# Nanobody mutations against an archaeal methyltransferase domain

The target is a methyltransferase type 11 domain-containing protein from a Thermoplasmata archaeon.

Target sequence: MKKKLTNVETICSDCKTGLPDNSIDMVLLYDIFHDLREPTKILEELHRALKSKGILSFSDNHLKEDEIVPQITKGGLFRLSQKGKRIYSFLKNK

Starting nanobody, numbered sequentially along the chain: QVQLVESGGGVVQTGDSLMLSCTVSGHALSDLVVGWFRQTPRKQREFVAAIDGRRGIAIYGNSVKGRFTVSRDNAKNMVYLRMNSLKPEDTAVYFCAVRKFSHIILISAGEFKYWGQGTQVTVSS

This is the structural model for those sequences.
Amino acid sequence: MKKKLTNVETICSDCKTGLPDNSIDMVLLYDIFHDLREPTKILEELHRALKSKGILSFSDNHLKEDEIVPQITKGGLFRLSQKGKRIYSFLKNK
Amino acid sequence: QVQLVESGGGVVQTGDSLMLSCTVSGHALSDLVVGWFRQTPRKQREFVAAIDGRRGIAIYGNSVKGRFTVSRDNAKNMVYLRMNSLKPEDTAVYFCAVRKFSHIILISAGEFKYWGQGTQVTVSS
Repeated sequence: MKKKLTNVETICSDCKTGLPDNSIDMVLLYDIFHDLREPTKILEELHRALKSKGILSFSDNHLKEDEIVPQITKGGLFRLSQKGKRIYSFLKNK
Repeated sequence: QVQLVESGGGVVQTGDSLMLSCTVSGHALSDLVVGWFRQTPRKQREFVAAIDGRRGIAIYGNSVKGRFTVSRDNAKNMVYLRMNSLKPEDTAVYFCAVRKFSHIILISAGEFKYWGQGTQVTVSS
């Protein structure tokens, strides 16, 4: 199976950033989600690393609009905050 | 080796507007994410705004959303921060910083490799 990782050194092979809990302000997740091997684990790690008021900014041209929100909000980790034309903003649930 | 120079800081009154510039040398802006951060003497650096140089997508911190606008000019290798409706709590040293573009971008001060020297913005009551 081919590795589908980006040039983001903190999420490359084991769905871990190496960052402290609640340490990042925002994550930009653009045009990669459809290729992630373990999207649920990536979302869990991003939730852990984001600050309590942190934002997940999302776009993926390979997902339909009606797929994006359910995919990000399943599991209860995130909720939709703002829906733009191409960019969706999600807030971290506590 | 990437170098960053901020300009445009100064002393203004509450309600005024100000525009900061960040000149990036040594790397094409289209391969970078440029962030604006600010710092007061008593606090850690706060994320203000960022822009993806490739696609021009802008992201804002909660405290400035709706008031500040970030933009870029890839031909001049410059990024701008227009600050409207300034408040005394916006008083800080403003830094631009860069990291390489990627599909997953983590925004915190620790993820940005190169930083400018900073420009002071002071907002009087």

All structures and binding effects here are computed, and only experiments could confirm them.

## Step 1: p.Ile105Tyr and p.Ile107Tyr

Q: With the starting nanobody as the baseline, what do tyrosines at CDR3 positions 105 and 107 do?

A: They are predicted to be severely damaging and are dropped. Ile105 packs against target Leu28 and Ile107 against Met26, while their backbones hydrogen-bond to the target's Asp25–Leu28 strand. The mutant has no reliable placement. Bulky rings may disrupt this pairing, but neither mutation is tested alone.

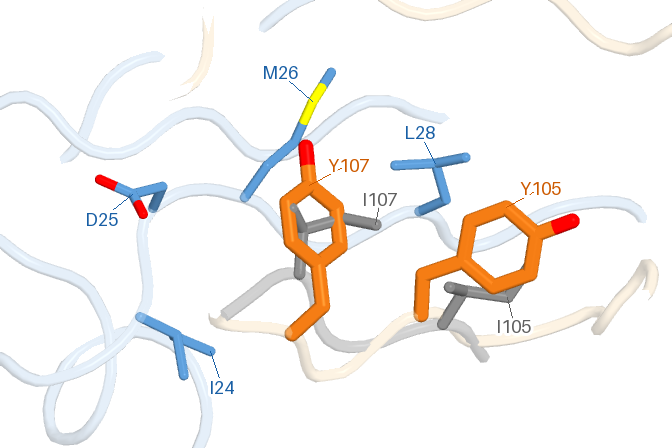
p.Ile105Tyr and p.Ile107Tyr near target Asp25, Met26 and Leu28, with old side chains gray, new ones orange and target residues blue. The close-ups each come from a single predicted structure, whose polar contacts are dashed; a bond that most other predictions lack is treated as absent in the text.

## Step 2: p.Ile104Val

Q: What follows from shortening CDR3 residue 104?

A: The mutant is predicted to bind more weakly, so Ile104 stays. Isoleucine rests against target Ile11 and Leu29, whereas the valine version cannot be confidently positioned. The missing carbon probably helps fill this hydrophobic patch.

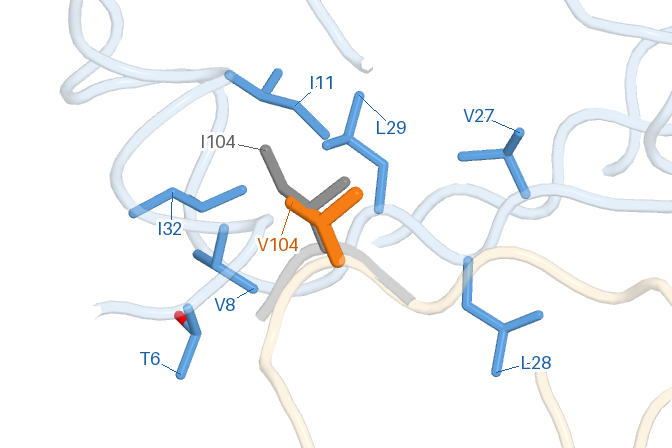
p.Ile104Val near target Ile11, Leu29 and Ile32.

## Step 3: p.Glu111Gln and p.Lys113Asp

Q: How does changing two charges late in CDR3 affect the design?

A: The pair is predicted to improve binding and enters the baseline. Gln111 only grazes target Leu19, as glutamate did, and neither residue at 113 holds a steady contact here. The contacts do not explain the gain or single out either mutation.

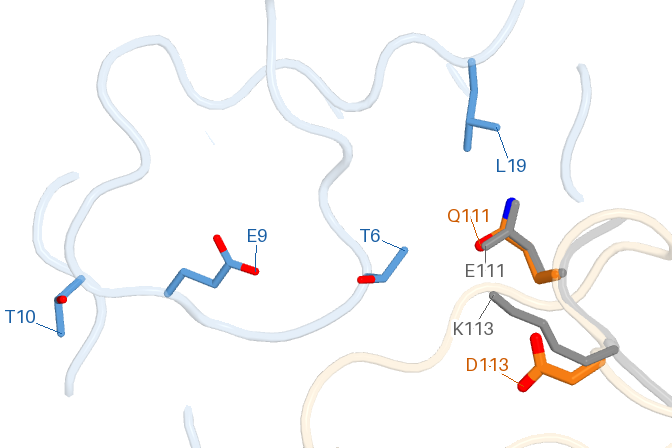
p.Glu111Gln and p.Lys113Asp near target Thr6, Glu9 and Leu19.

## Step 4: p.Ile105Lys and p.Ser108Thr

Q: What happens with lysine at 105 and threonine at 108 in CDR3?

A: Predicted binding is greatly diminished, and both are discarded. Ile105 lies against target Leu28 and Ser108 against Ile24, but the mutant finds no dependable binding position. A charge beside leucine is a plausible cause, though threonine may contribute.

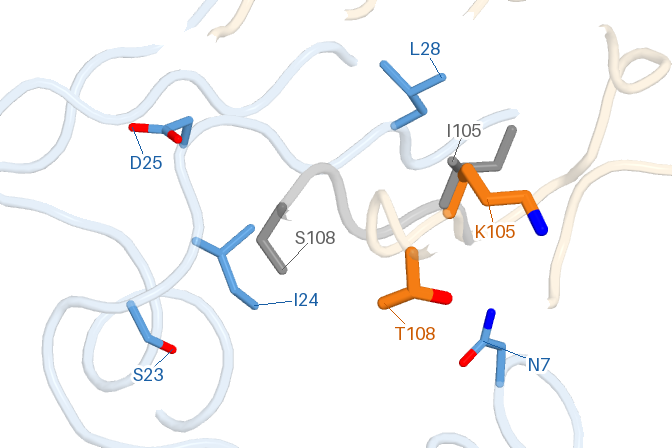
p.Ile105Lys and p.Ser108Thr near target Ile24, Asp25 and Leu28.

## Step 5: p.Arg99Glu

Q: Does reversing the charge at CDR3 position 99 matter?

A: The mutation is predicted to be tolerated, with no real gain, so the baseline stands. Neither side chain steadily touches the target, which may explain the indifference.

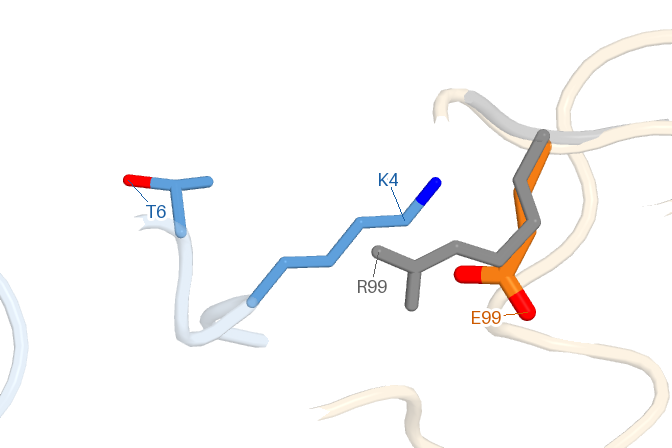
p.Arg99Glu near target Lys4 and Thr6.

## Step 6: p.Leu106Lys

Q: How does lysine compare with leucine at CDR3 position 106?

A: It gives a far poorer predicted binder and is rejected. Leu106 nestles against target Ile24 and Val27; with lysine, the modelled complex becomes uncertain. These nonpolar neighbours probably cannot compensate a charged group for losing its surrounding water.

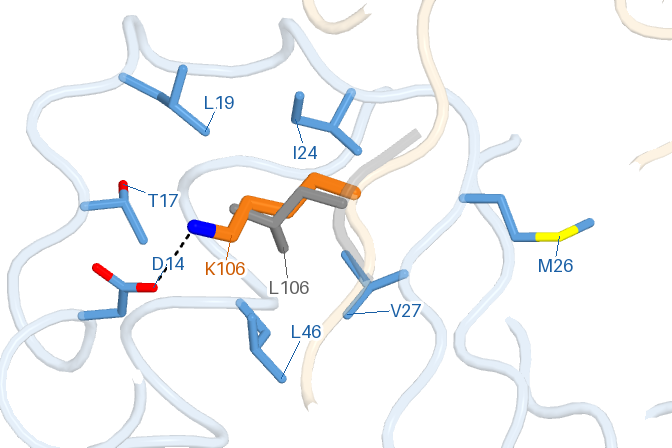
p.Leu106Lys near target Ile24, Val27 and Leu46.

## Step 7: p.Arg55Asn

Q: What does a shorter, neutral residue at CDR2 position 55 do?

A: Predicted binding is essentially unchanged, and Arg55 stays. Asparagine gives up arginine's packing against target Tyr30. Meanwhile, binder Asn62 gains a hydrogen bond to the target's Lys53 backbone, and binder Leu106 reaches Leu19. The lost contact seems dispensable or offset.

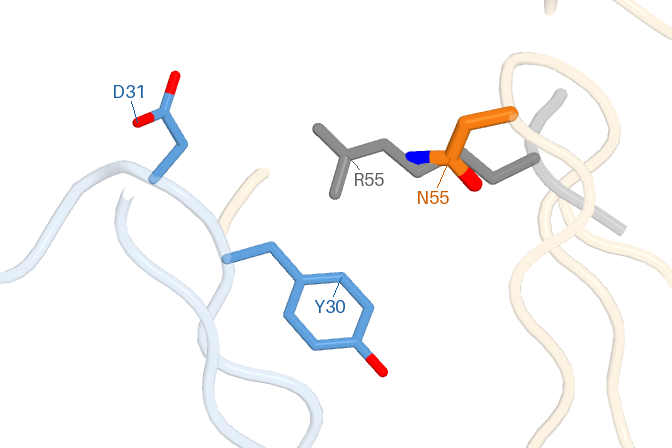
p.Arg55Asn near target Tyr30 and Asp31.

## Step 8: p.His103Arg

Q: How does arginine fare at CDR3 position 103?

A: It is predicted to boost binding and joins the baseline. Histidine packs against target Ile32 and pairs its backbone with Tyr30. Arginine keeps the Ile32 contact, hydrogen-bonds to the Asp31 backbone instead and forms a salt bridge with Asp35, while binder Leu106 loses touch with Ile24. A positive charge suits this acidic edge, but the gain could also come from removing histidine.

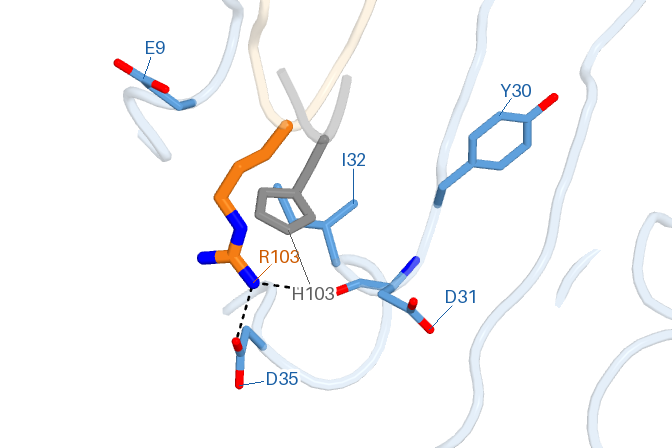
p.His103Arg near target Tyr30, Asp31, Ile32 and Asp35.

## Step 9: p.Phe101Val

Q: What comes of replacing the ring at CDR3 position 101 with valine?

A: The mutation is predicted to be advantageous and is carried forward. Neither residue has a lasting target contact, but binder Ile107 now also packs against target Leu28. The benefit may be indirect, through the way the loop settles.

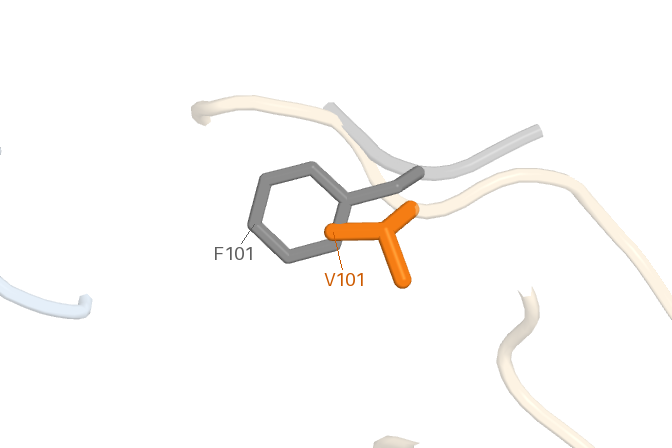
p.Phe101Val, with no target residue close enough to be drawn.

## Step 10: p.Asp52Val and p.Lys100Arg

Q: What is the effect of valine at 52 in CDR2 with arginine at 100 in CDR3?

A: This design is predicted to bind more tightly and becomes the baseline. Asp52 merely brushes target Tyr30, whereas Val52 packs against Leu28, a natural hydrophobic partner. Position 100 makes no steady contact either way. Binder Arg55 leaves Tyr30 and approaches the like-charged target Arg86. Valine offers the more visible explanation, but its contribution is not isolated.

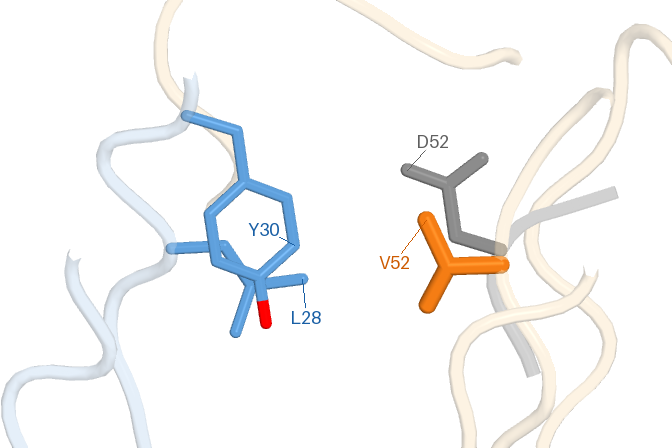
p.Asp52Val near target Leu28 and Tyr30.

## Step 11: p.Arg103Pro

Q: What happens when CDR3 position 103 becomes proline?

A: It is predicted to be tolerated without benefit, so Arg103 remains. Proline still packs against target Ile32 but cannot form the Asp35 salt bridge. A bridge that the baseline now makes between binder Asp113 and target Lys4 also disappears. Neither appears essential, although proline's rigidity might compensate.

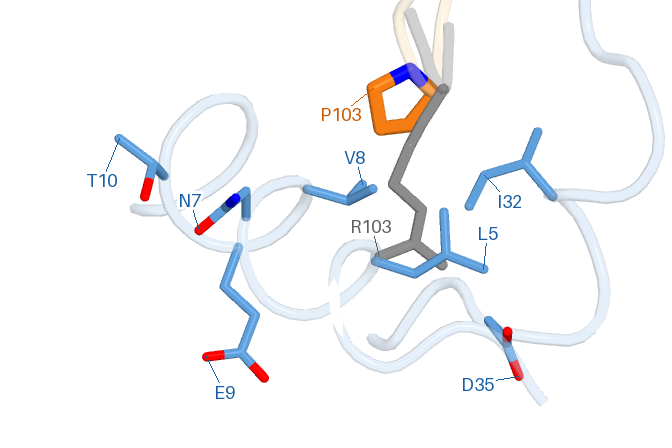
p.Arg103Pro near target Ile32 and Asp35.

## Step 12: p.Leu106Pro and p.Ser108Arg

Q: How do proline at 106 and arginine at 108 affect CDR3?

A: Together they are predicted to impair binding and are not kept. Position 106 trades target Val27 for Leu19 while retaining Ile24, which Arg108 touches as serine did. Binder Ile107 loses its backbone hydrogen bond to Asp25, and framework Phe47 shifts from Asp25 to Met26. In CDR2, Val52 gains target Tyr30 and Arg55 hydrogen-bonds to target Ser59. Proline may distort the strand pairing, though arginine could share responsibility.

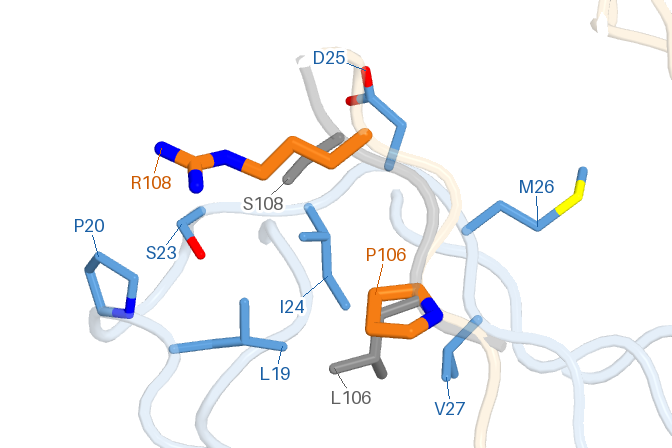
p.Leu106Pro and p.Ser108Arg near target Leu19, Ile24, Asp25 and Val27.

## Step 13: p.Leu106Trp

Q: What does tryptophan do at CDR3 position 106?

A: Predicted binding stays about level, and the baseline keeps leucine. Tryptophan preserves the contacts with target Ile24 and Val27 and extends to Val8, Thr17, Leu19 and Leu46. This largely hydrophobic pocket seems roomy, but filling more of it brings no clear reward.

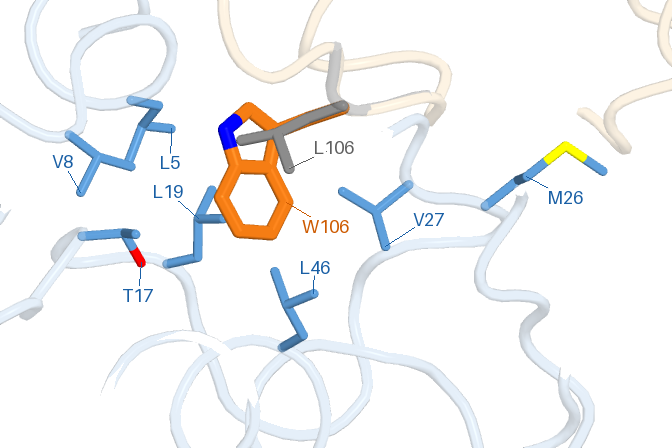
p.Leu106Trp near target Val8, Thr17, Leu19, Val27 and Leu46.

## Step 14: p.Ser102Asn and p.Phe112Tyr

Q: What results from asparagine at 102 and tyrosine at 112 in CDR3?

A: The design is a much poorer predicted binder and is set aside. Ser102 skims target Thr6, and asparagine skims Leu5 as well. Tyr112 loses phenylalanine's faint contact with target Lys4, and binder Asp113 loses its bridge to that lysine. These small changes hardly explain the drop, particularly since step 11 tolerates losing the same bridge.

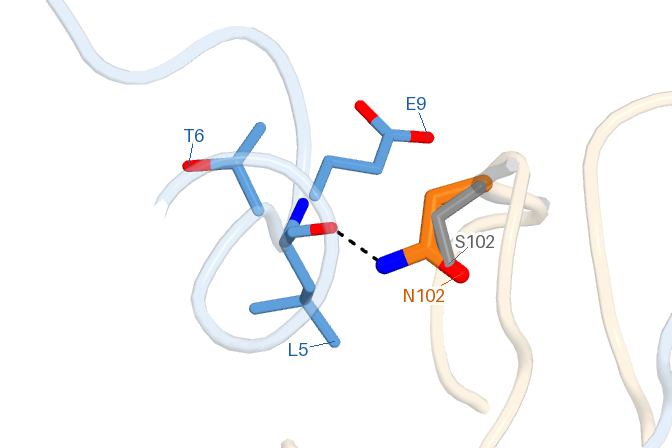
p.Ser102Asn near target Leu5, Thr6 and Glu9.

## Step 15: p.Leu106Trp and p.Phe112Trp

Q: How does CDR3 fare with tryptophan at both 106 and 112?

A: The pair is predicted to diminish binding sharply, so the baseline holds. Trp106 again reaches beyond target Ile24 and Val27 to Thr17, Leu19 and Leu46. Position 112 no longer brushes target Lys4, and the bridge from binder Asp113 breaks. Because p.Leu106Trp alone is neutral, p.Phe112Trp is implicated, at least in this combination. Phe112 may support the loop's shape.

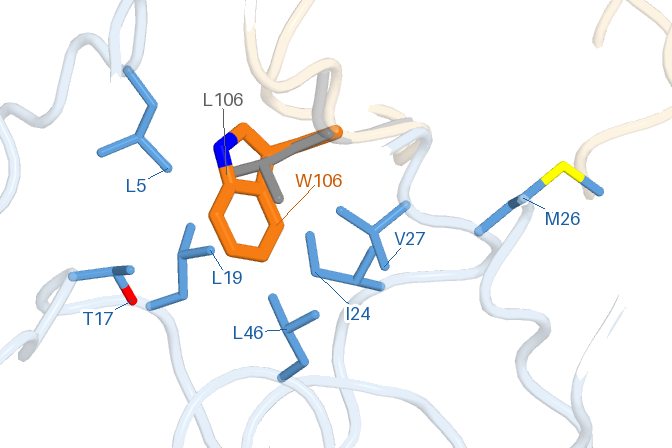
p.Leu106Trp near target Thr17, Leu19, Ile24, Val27 and Leu46.

## Step 16: p.Leu106Arg

Q: What is the effect of arginine at CDR3 position 106?

A: The mutant is predicted to bind far more weakly and is dropped. Arginine retains target Ile24 and hydrogen-bonds to the Asp14 backbone, but loses Val27. Binder Ile107 also parts from Leu28, and Asp113 from Lys4. As with lysine, a positive charge seems ill-suited to this pocket.

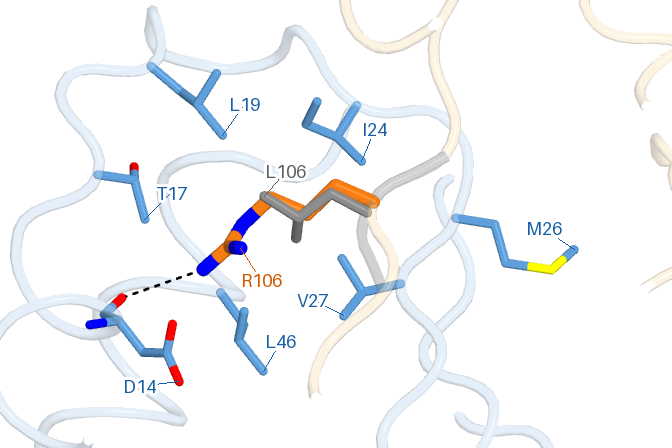
p.Leu106Arg near target Asp14, Ile24 and Val27.

## Step 17: p.Arg103Lys and p.Leu106Tyr

Q: What do lysine at 103 and tyrosine at 106 do in CDR3?

A: They are predicted to be tolerated, with no advantage, and are not adopted. Lys103 keeps target Ile32 and adds Ile11 but lacks the Asp35 bridge. Tyr106 adds Thr17, Leu19 and Leu46 to leucine's contacts. This fits an optional bridge and a pocket that accepts aromatics, although opposing effects could cancel.

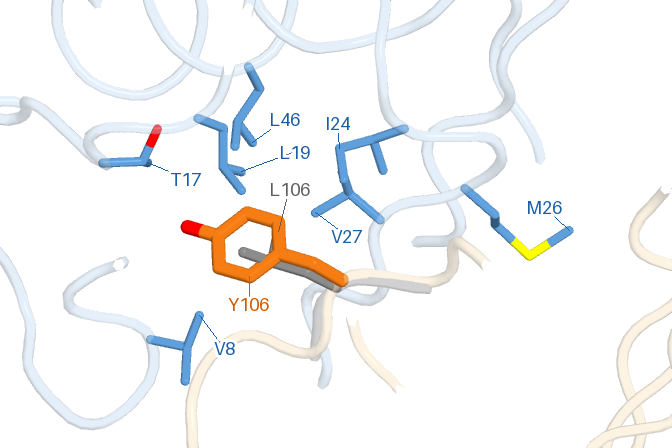
p.Leu106Tyr near target Thr17, Leu19, Ile24, Val27 and Leu46.

## Step 18: p.Arg100Trp

Q: Does tryptophan at CDR3 position 100 make a difference?

A: Predicted binding is much the same, and Arg100 stays. Neither residue consistently contacts the target, so the ring probably has little to pack against.

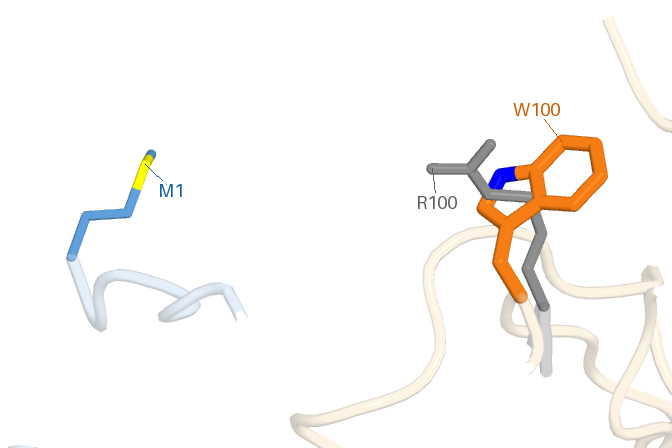
p.Arg100Trp near target Met1.

## The final design

The best design is the baseline from step 10, a far better predicted binder than the start, with a confidently modelled interface. It carries p.Asp52Val, p.Lys100Arg, p.Phe101Val, p.His103Arg, p.Glu111Gln and p.Lys113Asp.

Final sequence: QVQLVESGGGVVQTGDSLMLSCTVSGHALSDLVVGWFRQTPRKQREFVAAIVGRRGIAIYGNSVKGRFTVSRDNAKNMVYLRMNSLKPEDTAVYFCAVRRVSRIILISAGQFDYWGQGTQVTVSS

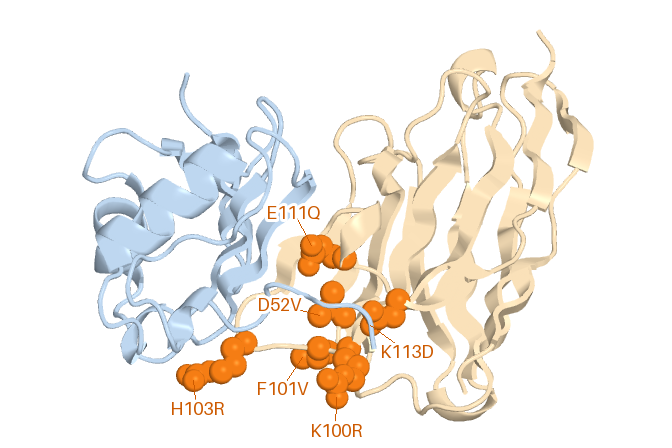
The whole final complex, with the target pale blue, the binder pale orange and side chains that differ from the start as orange spheres.

## What this target wants from a binder

The predictions favor a hydrophobic CDR3 stretch whose backbone, at 105 and 107, pairs with target Asp25, Met26 and Leu28. Isoleucine suits 104 against target Leu29, 105 against Leu28, and 107 against Met26 and Leu28. Position 106 needs an uncharged, hydrophobic side chain against target Ile24 and Val27; leucine suffices, and aromatics fit without gain. From CDR2, Val52, Ile57 and Ile59 add nonpolar packing across target Met26, Leu28 and Tyr30.

At the edge, arginine is favored over histidine at 103, beside target Ile32, though its salt bridge appears optional, as does that of binder Asp113. Valine is favored over phenylalanine at 101, and Phe112 is best retained despite scarcely touching the target.

The predictions argue against shortening Ile104 or placing a positive charge at 106. On the weaker evidence of paired mutations, they also discourage tyrosines at 105 and 107, lysine at 105, proline at 106 and larger rings at 112.